# Tuning a nanobody against a molybdopterin synthase subunit

The target is the molybdopterin synthase sulfur carrier subunit from Pucciniales, or possibly one domain of it.

Target sequence: MASDSLVTILLFASARSSVPGEPTSIKLQLPNVTPQSLISVRMVREALEGHARVSGWNTFPDILRRSAFAVDDQMIPIDQEAHAKVELENVLAVIPPVSGG

Starting nanobody: QVQLQESGGGLVQAGGSLRLSCAASGYTFGIYAMGWYRQAPGKEREFVAAIFWRGITNYADSVKGRFTISRDNAKNTVYLQMNSLKPEDTAVYYCAAFYGSSSDRDYWGQGTQVTVSS

Here is the predicted structure of the unmutated complex.
């Protein structure tokens, strides 16, 4: 049952700098997802939260909580994430808020 | 439920190497990731390394370049190769298996002692 589903996540600004090694992108394993699964941005957010937890990233979760996602360069409002469909070939990005909030 | 059996701990001189093993048995279908955490006396448990089922690996900064996590698919076993060991690596090392993003599906081994003498 381990999924073959990997999604590419781009990291920018404080989202990138909060991850050990400051990678520009990561591959995210989506748990319990088959090729026929319907995937939402909300599900990707939740999977990324788990990935950070398993990996011991201490700073990134707070940054992620305040960040929005973009899917293939289209910004997804946080309140629309449950309805925003993701295909496995999409590239998502974590877009943190502008500093000073 | 899964059973995790750790081995390979012991006493080693600084600069030396040690290889920890964690064999998973029982219900191993659906394991999302496996990893190693450690706890030194008087300190909180800390992340060491993780390997996701599809091969992605992550390391704590303090061990990166010295430790390598790997997996043997045929044996459902995860290894931690620890090189260039330092006294600050002394800890009880715990194997963990994760079935998803939520912590309520985590399983832990009983731990194995690693002691690095100066």
């Amino acid at each position: 049952m381990a999924s073959d589903s990997l999604v590419t996540i781009l990291l920018f600004a404080s989202a990138r700098s909060s991850v050990p090694g400051e990678p520009t992108s990561i591959k995210l394993q989506l748990p319990n997802v088959t090729p026929q699964s319907l995937i939402s941005v909300r599900m990707v957010r939740e999977a990324l939260e788990g990935h950070a937890r398993v990996s011991g990233w201490n700073t990134f979760p707070d940054i992620l909580r305040r960040s929005a996602f973009a899917v293939d360069d289209q910004m997804i409002p946080i309140d629309q994430e449950a309805h925003a469909k993701v295909e496995l070939e999409n590239v998502l990005a974590v877009i943190p808020p502008v500093s000073g909030g | 439920q899964v059973q995790l059996q750790e081995s390979g701990g012991g006493l080693v001189q600084a600069g030396g190497s040690l290889r920890l093993s964690c064999a998973a048995s029982g219900y191993t279908f659906g394991i999302y990731a496996m990893g190693w955490y450690r706890q030194a006396p008087g300190k909180e448990r800390e992340f060491v390394a993780a390997i996701f089922w599809r091969g992605i690996t992550n390391y704590a900064d303090s061990v990166k370049g010295r430790f390598t996590i790997s997996r043997d698919n045929a044996k459902n076993t995860v290894y931690l190769q620890m090189n260039s060991l330092k006294p600050e690596d002394t800890a009880v090392y715990y194997c963990a298996a994760f079935y998803g993003s939520s912590s309520d599906r985590d399983y832990w081994g009983q731990g194995t002692q690693v002691t690095v003498s100066s």

The site combines a helical stretch of the target, including His51, Arg53, Val54 and Ser55, with strand residues Lys27 and Gln29 and the adjoining Pro31 loop. Numbering runs sequentially along each chain, without an antibody scheme, and every mutation is in the binder. All structures and outcomes here are computed, and none has been checked by experiment.

Each step is compared with the running best, initially the starting nanobody.

## Step 1: Ser103Glu

Q: What does Ser103Glu do in CDR3?

A: Predicted affinity falls. The serine rests against target Arg53, so an acid might seem a natural partner, but the variant cannot be placed reliably and the cause stays unclear.

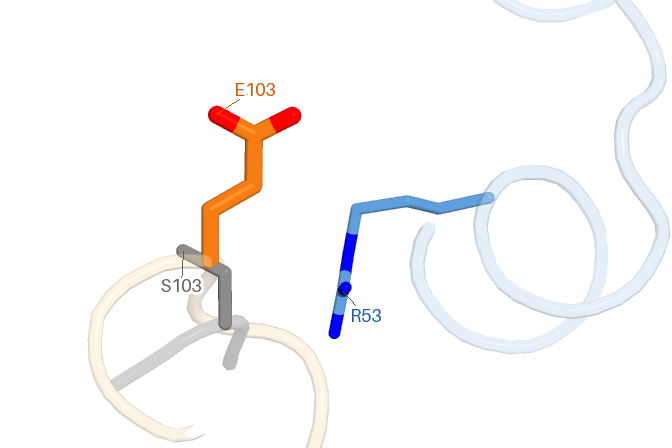
Ser103Glu beside target Arg53, with the old side chain gray, the new one orange and target residues blue. These views use one predicted model apiece and draw its polar contacts as dashes; a bond that most other predictions lack is treated as absent in the text.

## Step 2: Tyr32Trp, Phe98His, Ser103Glu

Q: How does Ser103Glu fare alongside Tyr32Trp in CDR1 and Phe98His in CDR3?

A: Predicted affinity rises, making this the running best. Like the tyrosine, Trp32 touches target Gln29 and Pro31, but its larger ring also reaches Gly50 and His51. The binder's His98 and Glu103 keep their predecessors' contacts with target Val54 and Arg53, respectively.

Binder Ser101 gains a hydrogen bond to target Glu46's backbone, while binder Tyr37 and Gly100 lose theirs to Arg53. This step alone cannot assign credit.

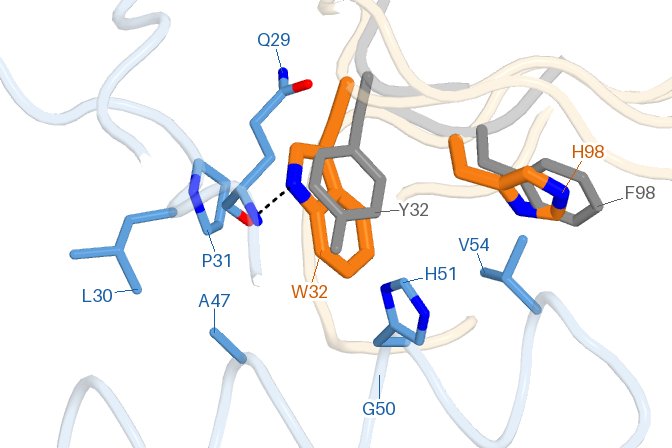
Tyr32Trp and Phe98His near target Gln29, Pro31, His51 and Val54.

## Step 3: Phe52Leu, Arg54Ser, Ser101Asn

Q: What happens with Phe52Leu and Arg54Ser in CDR2, plus Ser101Asn in CDR3?

A: The result is a far poorer predicted binder, with no dependable placement. Originally, Phe52 covers target His51 and Val54, Arg54 lies against target Leu6 and Gln29, and Ser101 hydrogen-bonds to target Glu46 and Arg53. Any of the changes could be responsible.

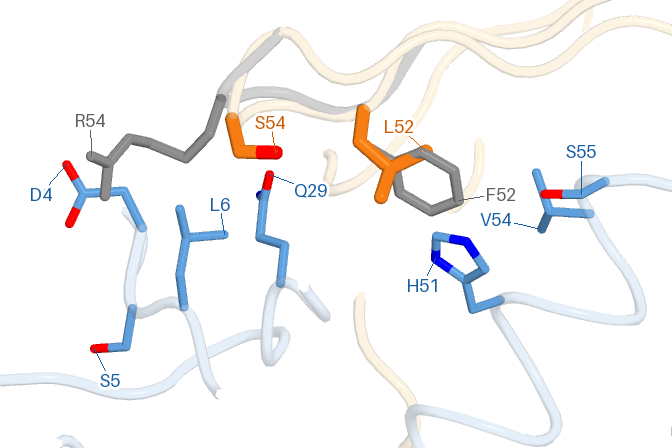
Arg54Ser and Phe52Leu, overlaid on the earlier pose, near target Leu6, Gln29, His51 and Val54.

## Step 4: Trp53Val

Q: How does CDR2 take Trp53Val?

A: Predicted affinity holds about level, so the tryptophan stays. Valine trades contact with target Met1 for contact with Gln29, and backbone hydrogen bonds from binder positions 53 and 54 to Gln29 disappear. The large ring appears dispensable.

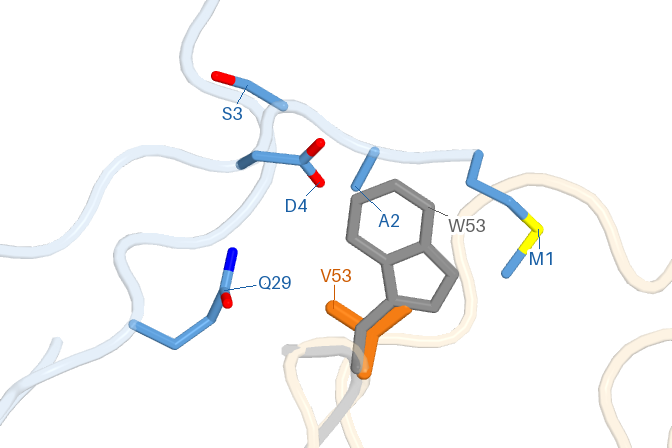
Trp53Val near target Met1 and Gln29.

## Step 5: Arg105Leu

Q: What comes of Arg105Leu in CDR3?

A: This is a better predicted binder and becomes the running best. The arginine only grazes target Asn32, and leucine makes no lasting contact, so the contacts do not explain the gain.

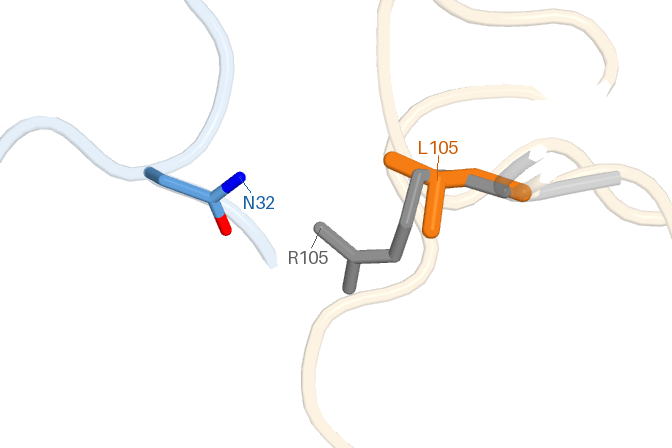
Arg105Leu near target Asn32.

## Step 6: Phe29Met, Ile31Leu, Glu103Gln

Q: What about Phe29Met and Ile31Leu in CDR1, with Glu103Gln?

A: Predicted affinity is essentially unchanged, and none is kept. Neither CDR1 position consistently touches the target, before or after. Gln103 sits against target Arg53 as glutamate does, suggesting the charge matters little.

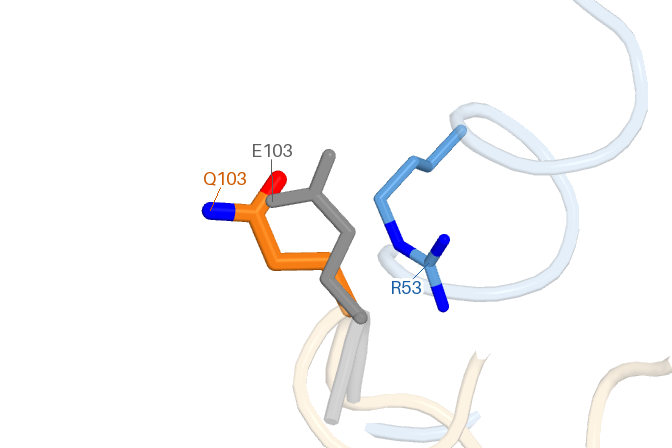
Glu103Gln beside target Arg53.

## Step 7: Ile56Arg, Ser102Gln, Asp106Ser

Q: Where does Ile56Arg in CDR2 lead, combined with Ser102Gln and Asp106Ser in CDR3?

A: Predicted affinity falls sharply, and the pose becomes uncertain. Ile56 normally leans on target Lys27, while Ser102 makes a backbone hydrogen bond, and Asp106 a salt bridge, with target Arg53. Putting arginine beside lysine and removing the bridging acid could both hurt, but their effects cannot be separated.

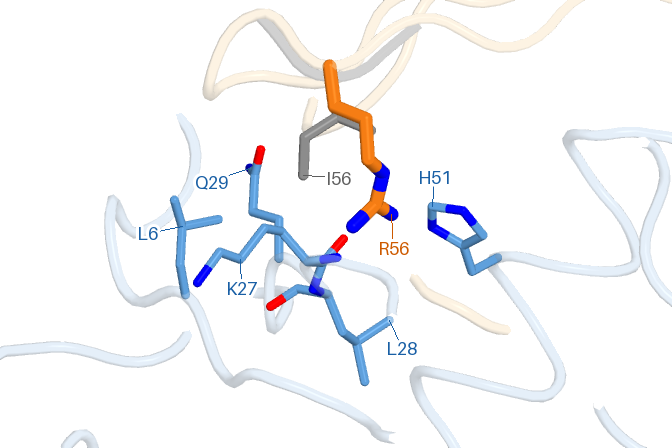
Ile56Arg, overlaid on the earlier pose, near target Lys27.

## Step 8: Trp32Tyr, Phe52Asp, Arg54Ser

Q: How do Trp32Tyr, Phe52Asp and Arg54Ser work together?

A: They give a much poorer predicted binder that lacks a trustworthy pose. Both rings that touch target His51 change, and binder position 54 loses the side chain that meets target Leu6. Aspartate plausibly suits the greasy target Val54 badly, though it is not tested alone.

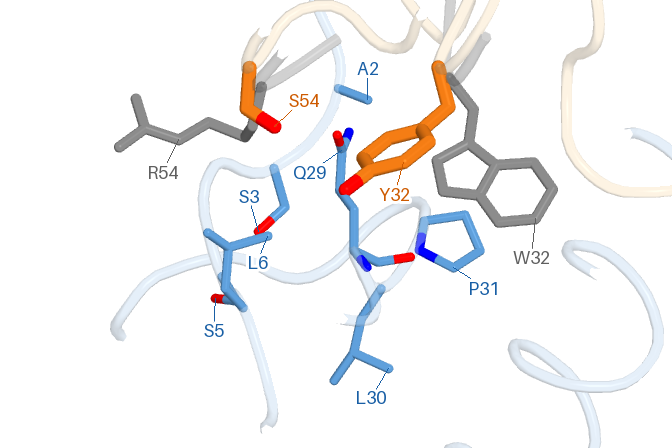
Trp32Tyr and Arg54Ser, overlaid on the earlier pose, near target Leu6, Gln29 and Pro31.

## Step 9: Arg54Gly

Q: What is the effect of Arg54Gly?

A: Predicted affinity rises, and the glycine joins the running best. Contacts with target Leu6 and Gln29 go with the side chain, but the backbone hydrogen bond to Gln29 survives. Glycine may let the CDR2 turn settle with less strain.

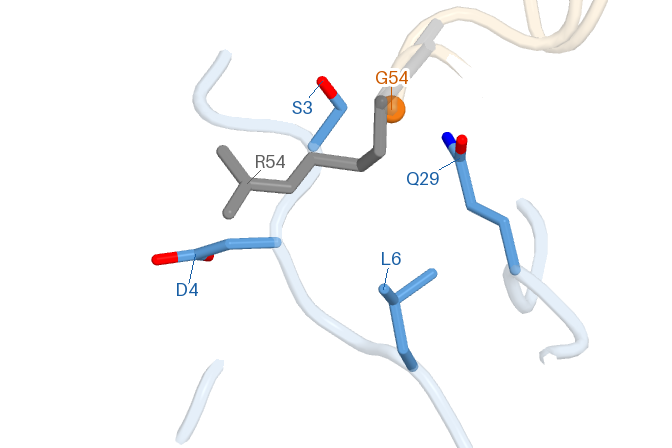
Arg54Gly near target Leu6 and Gln29.

## Step 10: Trp32Tyr

Q: What does Trp32Tyr do by itself?

A: Predicted affinity falls steeply. Tyrosine still touches target Gln29 and Pro31, but loses Gly50, His51 and the hydrogen bond to Gln29's backbone. Binder Gly100 regains its bond to target Arg53 without making up the difference. Tryptophan's value seems to lie in spanning strand and helix.

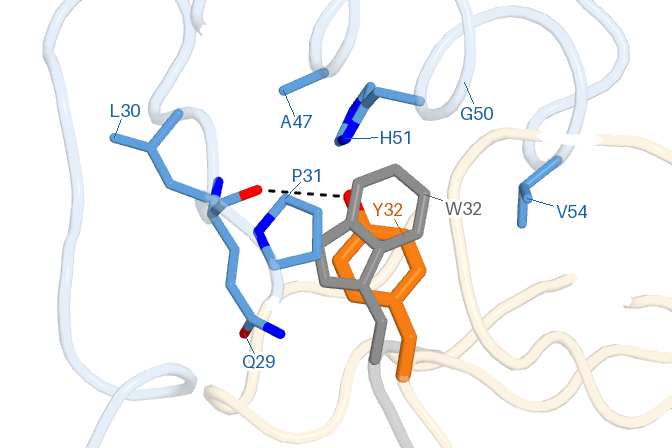
Trp32Tyr among target Gln29, Pro31, Gly50 and His51.

## Step 11: Ile56Thr

Q: How does Ile56Thr turn out?

A: It makes a far poorer predicted binder. Isoleucine nestles against target Lys27, whereas threonine holds no stable contact. Lysine has a long hydrocarbon stem, which a smaller, polar partner probably fails to cover.

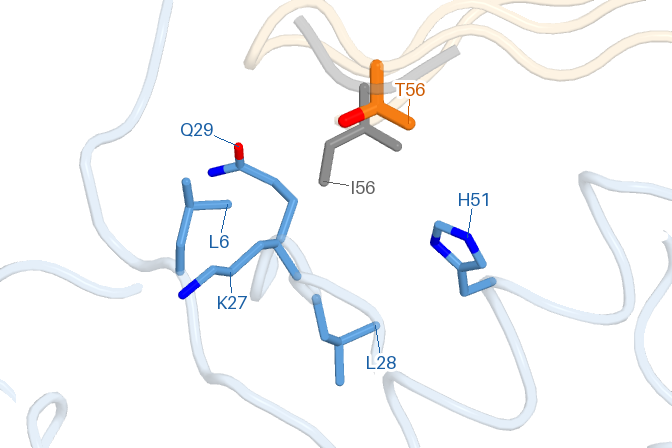
Ile56Thr beside target Lys27.

## Step 12: Ala50Glu

Q: What follows from Ala50Glu in CDR2?

A: Predicted affinity falls a long way, with no convincing pose. Alanine just brushes target Val54, so a long, charged side chain may be both crowded and poorly solvated here.

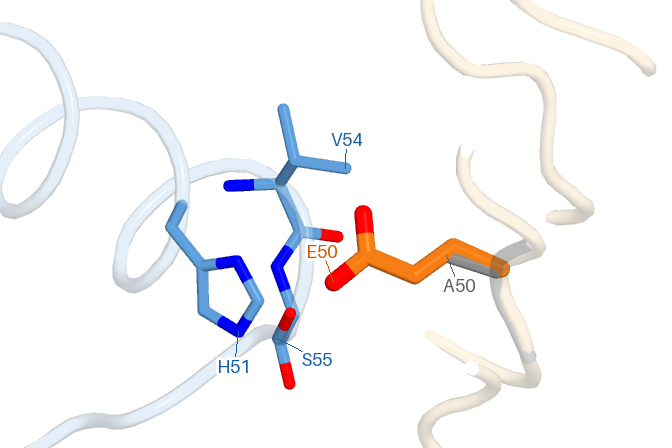
Ala50Glu, overlaid on the earlier pose, near target His51, Val54 and Ser55.

## Step 13: Trp32Tyr, Phe52Tyr, Gly54Arg

Q: What do Trp32Tyr, Phe52Tyr and Gly54Arg do jointly?

A: The design is a much poorer predicted binder, and its placement is unresolved. The mutations alter both rings against target His51 and restore arginine near target Gln29. Two undo changes already favored individually, so little can be concluded about Tyr52.

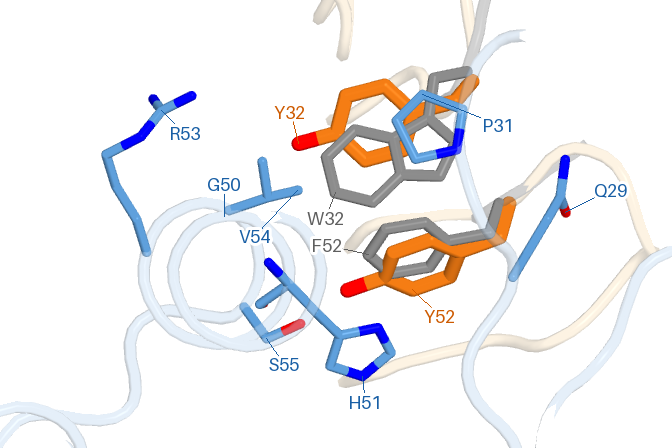
Trp32Tyr and Phe52Tyr, overlaid on the earlier pose, near target Gln29, His51 and Val54.

## Step 14: Asn58Ile, Gly100Arg, Glu103Gln

Q: How about Asn58Ile in CDR2, with Gly100Arg and Glu103Gln in CDR3?

A: Predicted affinity falls heavily, and no reliable pose emerges. Isoleucine cannot make Asn58's side-chain hydrogen bonds to target His51 and Ser55. Arg100 adds bulk and positive charge near target Arg53, just as Glu103 loses its negative charge. The blame remains shared.

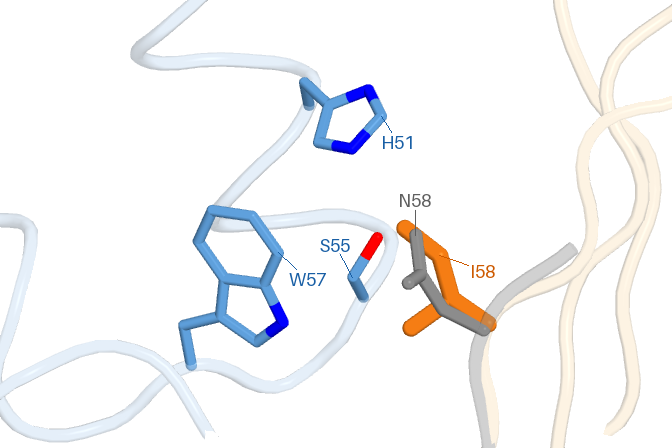
Asn58Ile, overlaid on the earlier pose, near target His51 and Ser55.

## Step 15: Trp32Tyr, Gly54Arg, Glu103Leu

Q: What results from Trp32Tyr and Gly54Arg with Glu103Leu?

A: A far poorer predicted binder results, with its position on the target in doubt. Reverting the two residues beside target Gln29 could account for this, leaving leucine's effect next to target Arg53 unknown.

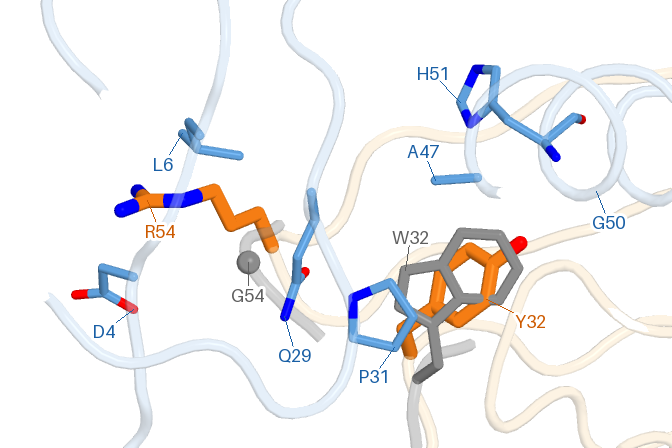
Trp32Tyr and Gly54Arg near target Leu6, Gln29, Pro31 and His51.

## Step 16: Gly100Leu

Q: How does CDR3 respond to Gly100Leu?

A: Predicted affinity falls. Glycine only skims target Pro31 and Arg53, while leucine presses against Pro31 and Ala47. Binder Trp32 swaps target Pro31 for Ala47 and Val54, and binder Ile56 loses target Lys27. The added bulk appears to nudge other contacts out of place.

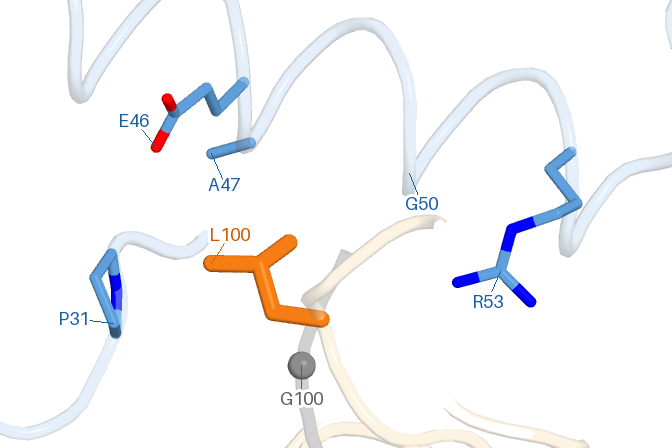
Gly100Leu near target Pro31, Ala47 and Arg53.

## Step 17: Glu103Ile

Q: What difference does Glu103Ile make?

A: Predicted affinity stays much the same, and glutamate remains. Both side chains lie against target Arg53, again suggesting that this contact does not depend on charge.

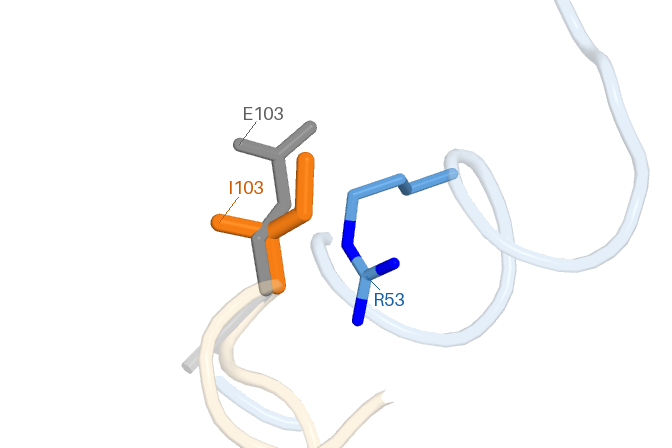
Glu103Ile beside target Arg53.

## Step 18: Phe52Ile

Q: What happens with Phe52Ile?

A: Predicted affinity falls dramatically, leaving the pose unsettled. Isoleucine is hydrophobic too, but its branched shape probably cannot replace a flat ring across target His51 and Val54.

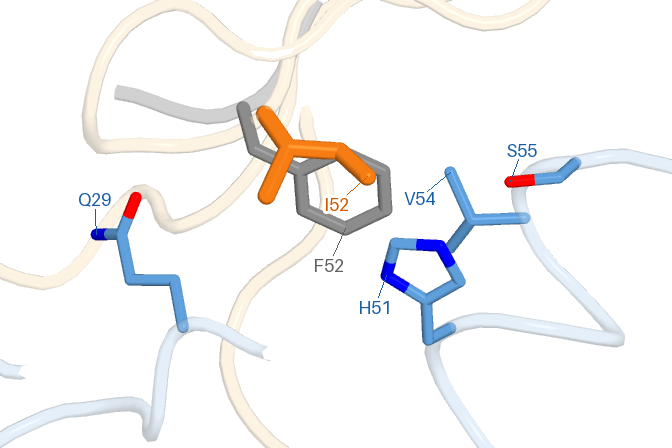
Phe52Ile, overlaid on the earlier pose, near target His51 and Val54.

## Step 19: Phe52Tyr

Q: What does Phe52Tyr do alone?

A: It yields a poorer predicted binder. Tyrosine touches target Gln29 and hydrogen-bonds to His51, but leaves Val54. Meanwhile, binder Asn58 loses its own bond to target His51. The hydroxyl seems to displace useful interactions, so phenylalanine stays.

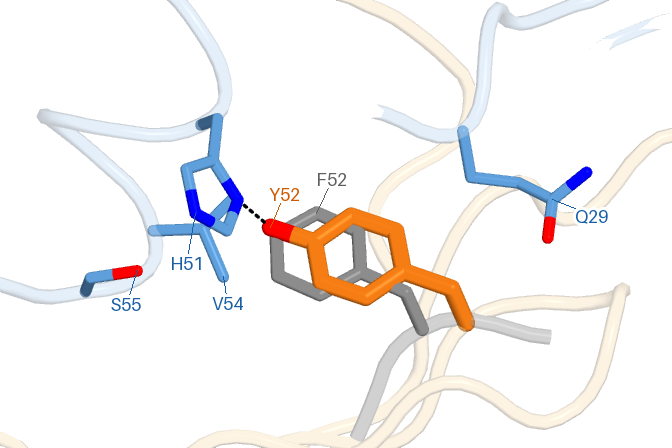
Phe52Tyr near target Gln29, His51 and Val54.

## The best design

The design from step 9 is the overall best, carrying Tyr32Trp, Arg54Gly, Phe98His, Ser103Glu and Arg105Leu. It is a far better predicted binder than the start, with a confidently modelled interface.

Final sequence: QVQLQESGGGLVQAGGSLRLSCAASGYTFGIWAMGWYRQAPGKEREFVAAIFWGGITNYADSVKGRFTISRDNAKNTVYLQMNSLKPEDTAVYYCAAHYGSSEDLDYWGQGTQVTVSS

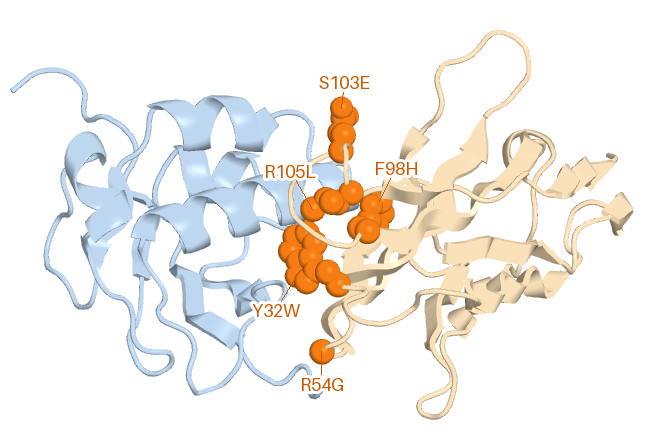
The final complex, with the target pale blue, the binder pale orange and side chains that differ from the start as orange spheres.

## What this target wants

The predictions favor tryptophan at binder position 32, spanning target Gln29 to His51, phenylalanine at 52 over target His51 and Val54, and hydrophobic isoleucine at 56 against target Lys27. They prefer small residues at binder positions 50, 54 and 100, and leucine over arginine at 105. Binder positions 53 and 103 look more forgiving.

The best model also holds target Val54 with binder Tyr37, Phe47 and His98, target His51 and Ser55 with polar Asn58, and target Arg53 with Ser101, Ser102 and acidic Asp106. These are sensible to keep, although none is tested alone.

The predictions argue against shrinking Trp32 or Ile56, swapping Phe52 for a branched or more polar side chain, or adding charge at binder position 50 or bulk at 100.